# Shaping a minibinder against carbon monoxide dehydrogenase

The target is a protein from an Acidobacteriota bacterium, annotated as carbon monoxide dehydrogenase, and the sequence shown may be just one domain of it.

Target sequence: MKIEGSHLFKSPGEKVWNCLIDPQVLARCIPGCEKLELAGEDSYNAVLKIGIGALKGTFISHIRLQDKQPLSQYKLVVEGEGGLGFLKGEGLIRLAASGAETNVSYSGEVQIGGLIASVGQRMLQGFAKQTISRFFSSLARETEVASESALTSNN

The starting design is a 66-residue minibinder with this sequence: MTEKEKRQLQAIEDFKEFLRLNSKYYGKKLGNMIDSGASKEDIEKTYKEMVEVFKNQYKEFLEDLQ

Backbone model:
């Protein structure tokens, strides 16, 4: 299943980049993330609670950030397994900053199988799109809160 | 190419990929259960899960060919 899209952040490229690579921010932004622990350099183990249709379950996932080019791009690799089946994904994330705004584009591929695939391809694709949208909305809030904190000179 | 033809081609590619990935997954899962001496009930439950997964995906595939 191919995925692609973009999100425009009203934040400078450095703030967007720092949030994207910060595991504490990622743990707050990834939908259903109960735990995100460092497993090595740019590697994390995650516990993800997933609900799609009538199916609910937990995935134990390994997440890696590869080929980081600061402020520019990186490769995301995800592998997970649980009672609902398996998930494997790869994506390229690219930043294009222009003044106080940053466009983040992504393109990649996700393989999903096991019980979760019983919901069908259309529902799987809708779930993936919704999950990505929720992640970027949460991330945008993180970049805006950081900006507001920097401006709070009046307490 | 028409929007209908684009949808049909995507459905074909998606179903082929589904078949490849899930035949491998369930083949390995059921094989490992047999090799490890899993109960007959557990093997049957996993087999019925596989049948339901393939049935639902095939049904969606046929709808998308329309």
């Amino acid at each position: 299943m191919k995925i692609e899209g973009s999100h425009l952040f009203k934040s400078p490229g450095e703030k967007v980049w720092n949030c994207l690579i910060d595991p504490q921010v990622l743990a707050r932004c990834i939908p259903g993330c109960e735990k995100l622990e460092l497993a090595g350099e740019d590697s994390y183990n995650a516990v993800l609670k997933i609900g799609i249709g009538a199916l609910k379950g937990t995935f134990i996932s390994h997440i890696r950030l590869q080929d980081k080019q600061p402020l520019s791009q990186y490769k995301l690799v995800v592998e997970g397994e649980g009672g609902l089946g398996f998930l494997k994904g790869e994506g390229l994330i690219r930043l294009a900053a222009s003044g106080a705004e940053t466009n983040v584009s992504y393109s990649g591929e996700v393989q999903i199988g096991g019980l979760i695939a019983s919901v069908g391809q259309r529902m799987l694709q809708g779930f993936a799109k919704q999950t990505i949208s929720r992640f970027f909305s949460s991330l945008a809030r993180e970049t805006e809160v950081a900006s507001e904190s920097a401006l709070t000179s009046n307490n | 190419m028409t929007e209908k033809e684009k949808r049909q081609l995507q459905a074909i590619e998606d179903f082929k990929e589904f078949l490849r990935l899930n035949s491998k997954y369930y083949g390995k899962k059921l094989g490992n259960m047999i090799d490890s001496g899993a109960s007959k009930e557990d093997i049957e439950k996993t087999y019925k899960e596989m049948v339901e997964v393939f049935k639902n995906q095939y049904k969606e595939f046929l709808e998308d060919l329309q």

The site centers on the target's stretch from Gln111 to Arg122, where a strand runs through a glycine-rich turn into a helical region, with Phe86 alongside. The binder meets it with two helices. All structures and shifts in binding described here are computed, not measured. Each step makes one change to the binder and compares the result with the working design, the best one so far.

## 1. Gln57Asn

Gln57, on the binder's second helix, hydrogen-bonds to the backbone of the target's Ala117. Can the Gln57Asn variant out-bind the working design?

No, it is predicted to fall far short, and no reliable bound arrangement emerges. Asparagine offers the same amide on a chain one carbon shorter, so it probably cannot reach the backbone.

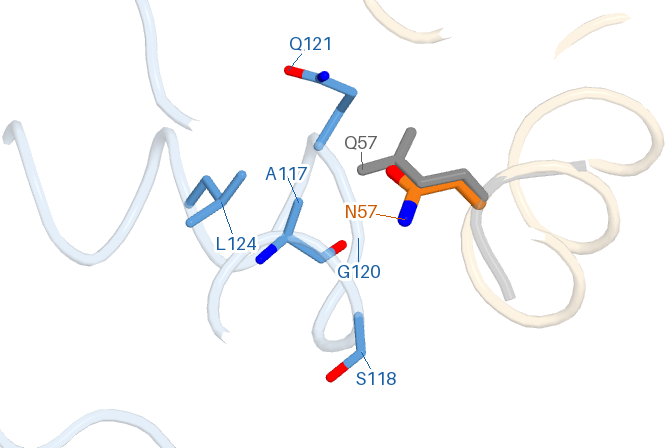
Gln57Asn laid onto the earlier design's pose near target Ala117, Ser118 and Gln121, with the old side chain gray, the new one orange and target residues blue. In every panel, a dashed line is a polar contact in that particular model; the text goes by what most predictions agree on, which may be fewer bonds.

## 2. Glu49Pro

Earlier on that helix, Glu49 rests against the target's Leu115. Is Glu49Pro a good idea or a bad idea for binding?

A bad idea: predicted binding drops sharply, and the binder has no dependable placement. Losing glutamate's long, charged side chain may be costly in itself, and proline could also distort the helix.

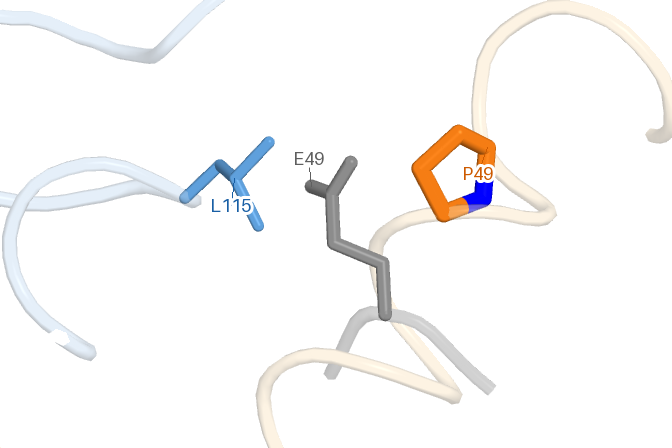
Glu49Pro beside the target's Leu115.

## 3. Asp64Glu

Near the binder's C-terminus, Asp64 forms a salt bridge with the target's Arg122. True or false: Asp64Glu would boost affinity?

False; computed affinity goes far down, and how the variant would dock is uncertain. The charge is preserved, so perhaps the extra carbon misplaces the carboxylate, though the contacts cannot confirm this.

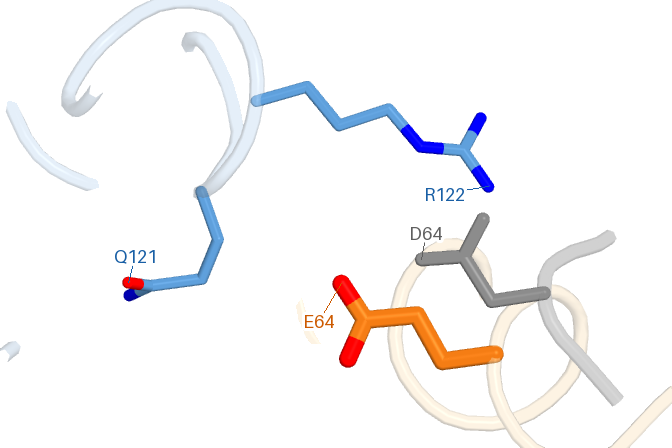
Asp64Glu with the target's Gln121 and Arg122.

## 4. Glu60Asp

Glu60, on the second helix, lies against the target's Gly120, Gln121 and Arg122 and hydrogen-bonds to the backbone of the latter two. Can Glu60Asp beat the working design?

No, it trails badly in the prediction, with no convincing complex. A carboxylate is well suited to accepting hydrogen bonds from backbone NH groups, but aspartate likely holds it too close to the binder's helix for a comfortable fit.

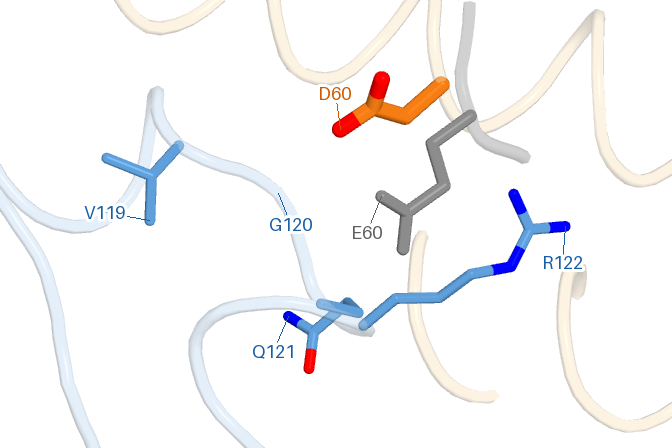
Glu60Asp facing the target's Gly120, Gln121 and Arg122.

## 5. Leu21Ile

On the binder's first helix, Leu21 leans on the target's Gln111. What about Leu21Ile, good idea or bad?

A good idea, as predicted affinity rises. Ile21 keeps the Gln111 contact and also touches the target's Phe86. Isoleucine is the same size as leucine but branches nearer the backbone, which seems to bring its hydrophobic surface against the aromatic ring. This variant becomes the working design.

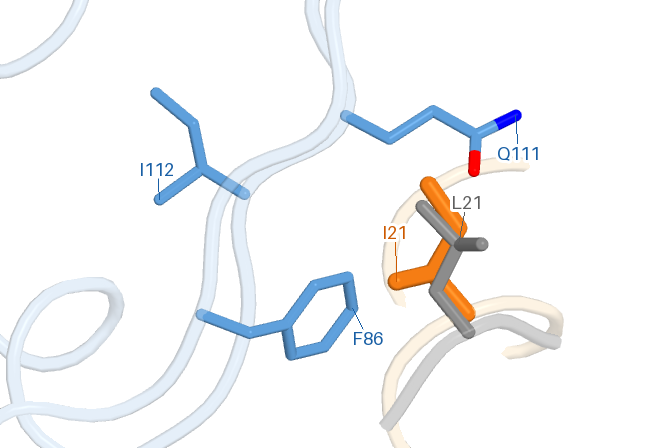
Leu21Ile among the target's Phe86, Gln111 and Ile112.

## 6. Glu60Tyr

In the new working design, Glu60 has a salt bridge to the target's Arg122 on top of its packing and backbone hydrogen bonds. True or false: Glu60Tyr would strengthen binding?

False; modelled affinity falls steeply, and no trustworthy pose is found. Tyrosine can sometimes stack with arginine, but here a bulky, neutral ring seems a poor substitute for a carboxylate fitted against the backbone.

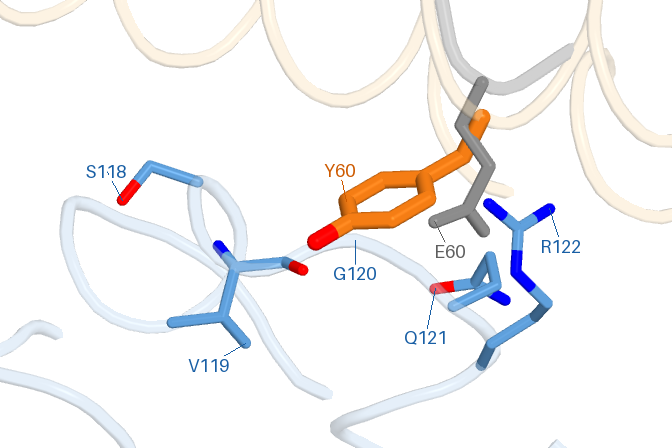
Glu60Tyr laid onto the earlier design's pose near the target's Gly120, Gln121 and Arg122.

## 7. Tyr26Leu

Tyr26, on the first helix, covers the target's Gly114 and hydrogen-bonds to the backbone of Leu115. Could Tyr26Leu bind more tightly than the working design?

No, it is expected to bind far more weakly, and its position on the target is unresolved. Glycine leaves the backbone exposed, which suits a flat ring tipped with a hydroxyl. Leucine has neither feature, and either loss could be responsible.

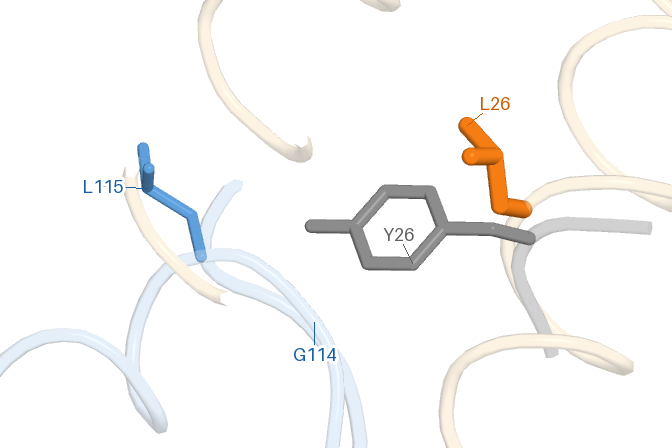
Tyr26Leu next to the target's Gly114 and Leu115.

## 8. Glu60Asp

Glu60 still holds the target's Gly120 to Arg122 segment, and the binder now carries Ile21. In this setting, is Glu60Asp a good move or a bad one?

A bad one; computed binding again drops a long way, although this time there is a pose to inspect. Asp60 keeps the backbone hydrogen bonds and the Gly120 contact, but loses the salt bridge and the packing against Gln121 and Arg122. Elsewhere, the binder's Phe18 leaves the target's Ala117, while the binder's Asn22 gains a hydrogen bond to the backbone of the target's Ile112. The shorter side chain may keep its hydrogen bonds only by shifting the binder.

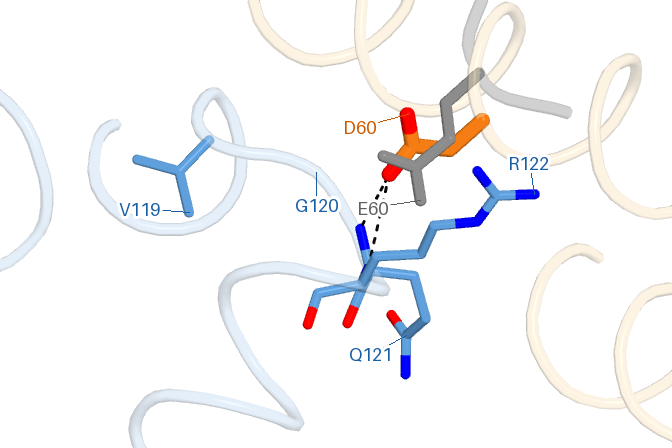
Glu60Asp in the Ile21 design, near the target's Gly120, Gln121 and Arg122.

## 9. Glu17Arg

In the working design, Glu17 on the first helix hydrogen-bonds to the backbone of the target's Met1. True or false: Glu17Arg would raise affinity?

False; predicted affinity is much lower. Arg17 gives up Met1 for a salt bridge with the target's Glu109, and the binder's Asn22 again picks up the backbone of the target's Ile112. These gains leave the size of the loss unexplained. One possibility is that an acid better suits the target's N-terminus, which can carry a positive charge.

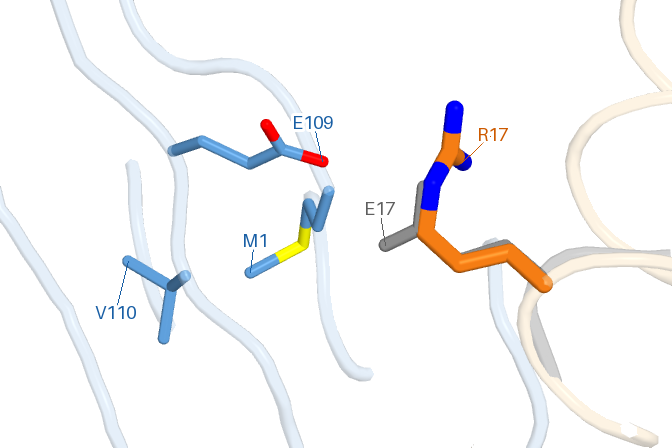
Glu17Arg with the target's Met1, Glu109 and Val110.

## 10. Phe18Val

The binder's neighboring Phe18 sits against the target's Ala117. Can the Phe18Val variant outdo the working design?

No, the model puts it far behind and cannot place it with confidence. Alanine is so small that its partner must supply most of the reach. Valine is hydrophobic too, but probably leaves a gap where the ring was.

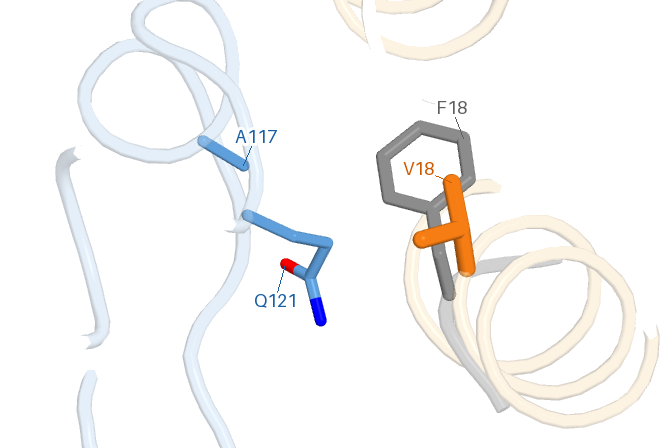
Phe18Val laid onto the earlier design's pose near the target's Ala117 and Gln121.

## 11. Glu60Lys

Glu60 pairs with the target's Arg122 and the backbone around it. Would reversing its charge with Glu60Lys be wise or unwise for binding?

Unwise: expected binding plunges, with no credible docking. Lysine has length, but its charged amine cannot accept hydrogen bonds and would likely repel Arg122. Together with aspartate and tyrosine, it suggests that this position needs both glutamate's reach and its carboxylate.

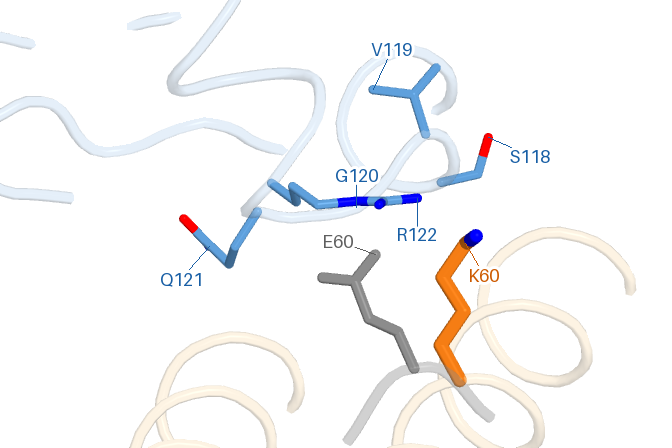
Glu60Lys facing the target's Gly120, Gln121 and Arg122.

## 12. Glu52Phe

Glu52, on the second helix, makes no lasting contact with the target. True or false: Glu52Phe would improve affinity?

True, predicted affinity goes up. Phe52 settles against the target's Leu115 and Ser118. The ring probably helps by covering more of the hydrophobic leucine, from a position that had no contact to lose. The working design now carries Leu21Ile + Glu52Phe.

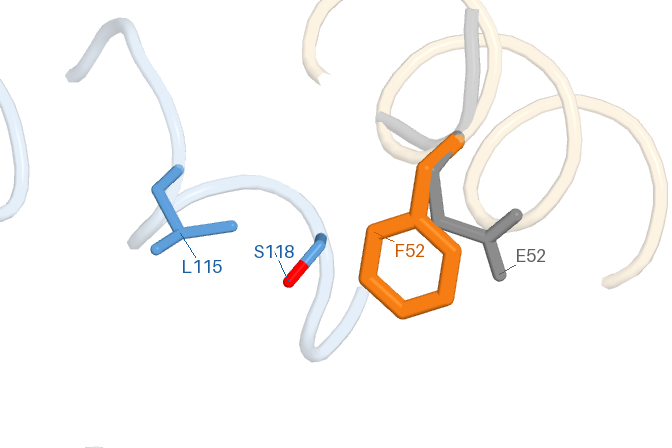
Glu52Phe beside the target's Leu115 and Ser118.

## 13. Glu49Leu

About a helical turn from Phe52, the binder's Glu49 still touches the target's Leu115. Can Glu49Leu out-bind the working design?

No, it falls far short in the prediction, and no bound pose can be trusted. Leucine is comfortable in helices, so helix disruption cannot account for both this result and proline's. Glutamate's charge or polar tip may matter here, for reasons its contact with Leu115 does not reveal.

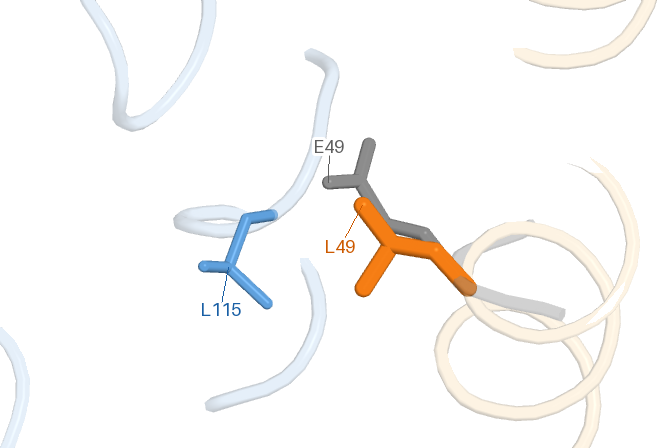
Glu49Leu next to the target's Leu115.

## 14. Asn56Gly

Asn56, on the second helix, nestles against the target's Ser118 and hydrogen-bonds to its backbone. Is Asn56Gly a good idea or a bad idea?

A bad idea; modelled binding drops, though less severely than in the earlier losses. Gly56 has no steady contact with the target. The missing hydrogen bond and packing are the likely cause, and glycine may loosen the helix as well.

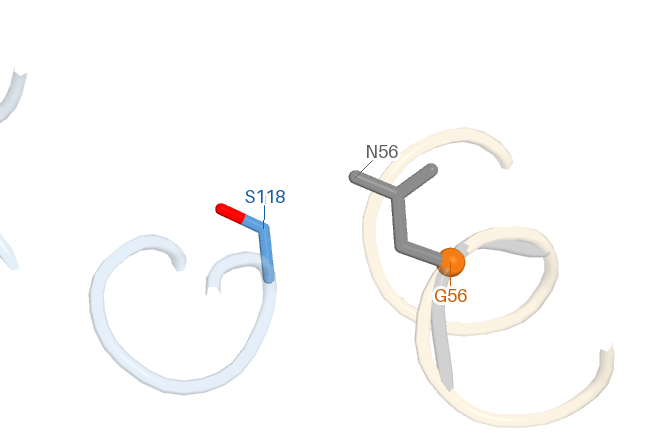
Asn56Gly with the target's Ser118.

## 15. Lys55Glu

The binder's adjacent Lys55 has no persistent partner on the target. True or false: Lys55Glu would boost affinity?

False; computed affinity stays about level. Glu55 also stays clear of the target, which probably explains why the charge reversal is tolerated. The binder's Gln57 gains a hydrogen bond to the target's Gln121 with no evident benefit, and the working design keeps lysine.

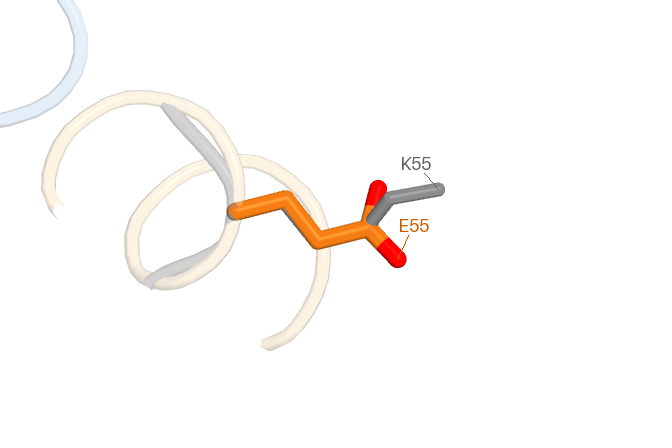
Lys55Glu, with no target residue close enough to be drawn.

## 16. Asp14Asn

On the first helix, Asp14 lies against the target's Gln121. Can the Asp14Asn variant bind better than the working design?

No, the prediction is roughly a tie. Asn14 touches Gln121 just as aspartate does, suggesting that this contact depends more on shape than on charge. The change is not carried forward.

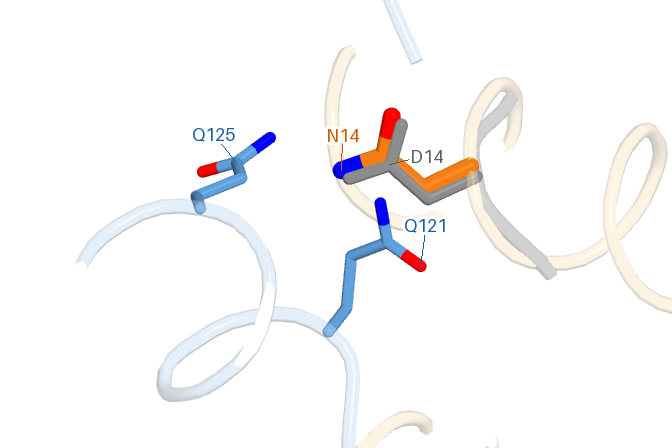
Asp14Asn near the target's Gln121 and Gln125.

## What this target wants from a binder

The best design overall carries Leu21Ile + Glu52Phe. It has a confidently modelled interface and is predicted to bind far better than the starting design.

Final sequence: MTEKEKRQLQAIEDFKEFLRINSKYYGKKLGNMIDSGASKEDIEKTYKEMVFVFKNQYKEFLEDLQ

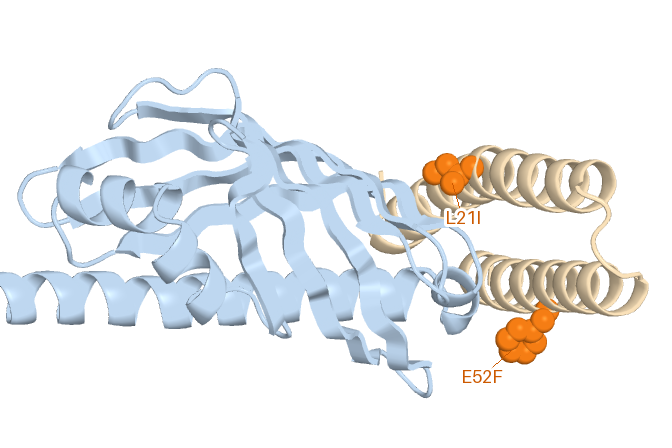
The whole final complex, with the target pale blue, the binder pale orange and the side chains that differ from the start as orange spheres.

The predictions favor well-fitted hydrophobic side chains on the target's nonpolar spots: the binder's Ile21 against Phe86, Phe52 against Leu115, and the large ring of Phe18 over Ala117.

They also favor polar groups that reach the target's exposed backbone. The binder's Tyr26 meets Leu115, Asn56 meets Ser118, Gln57 meets Ala117 and Glu17 meets Met1. Glu60 tolerates none of the replacements tried, and joins Glu63 and Asp64 in an acidic cluster around the target's Arg122. The binder's Asn22, Tyr25, Val53 and Glu63 all make contacts, but their preferences are untested.

By these predictions, it is best to avoid shortening the binder's side chains at 18, 26, 56, 57 and 60, lengthening Asp64, putting a positive charge at 17 or 60, or trading Glu49 for proline or leucine. There is some freedom at 14 and 55, but where a residue already grips the target, even a one-carbon difference can carry a large predicted cost.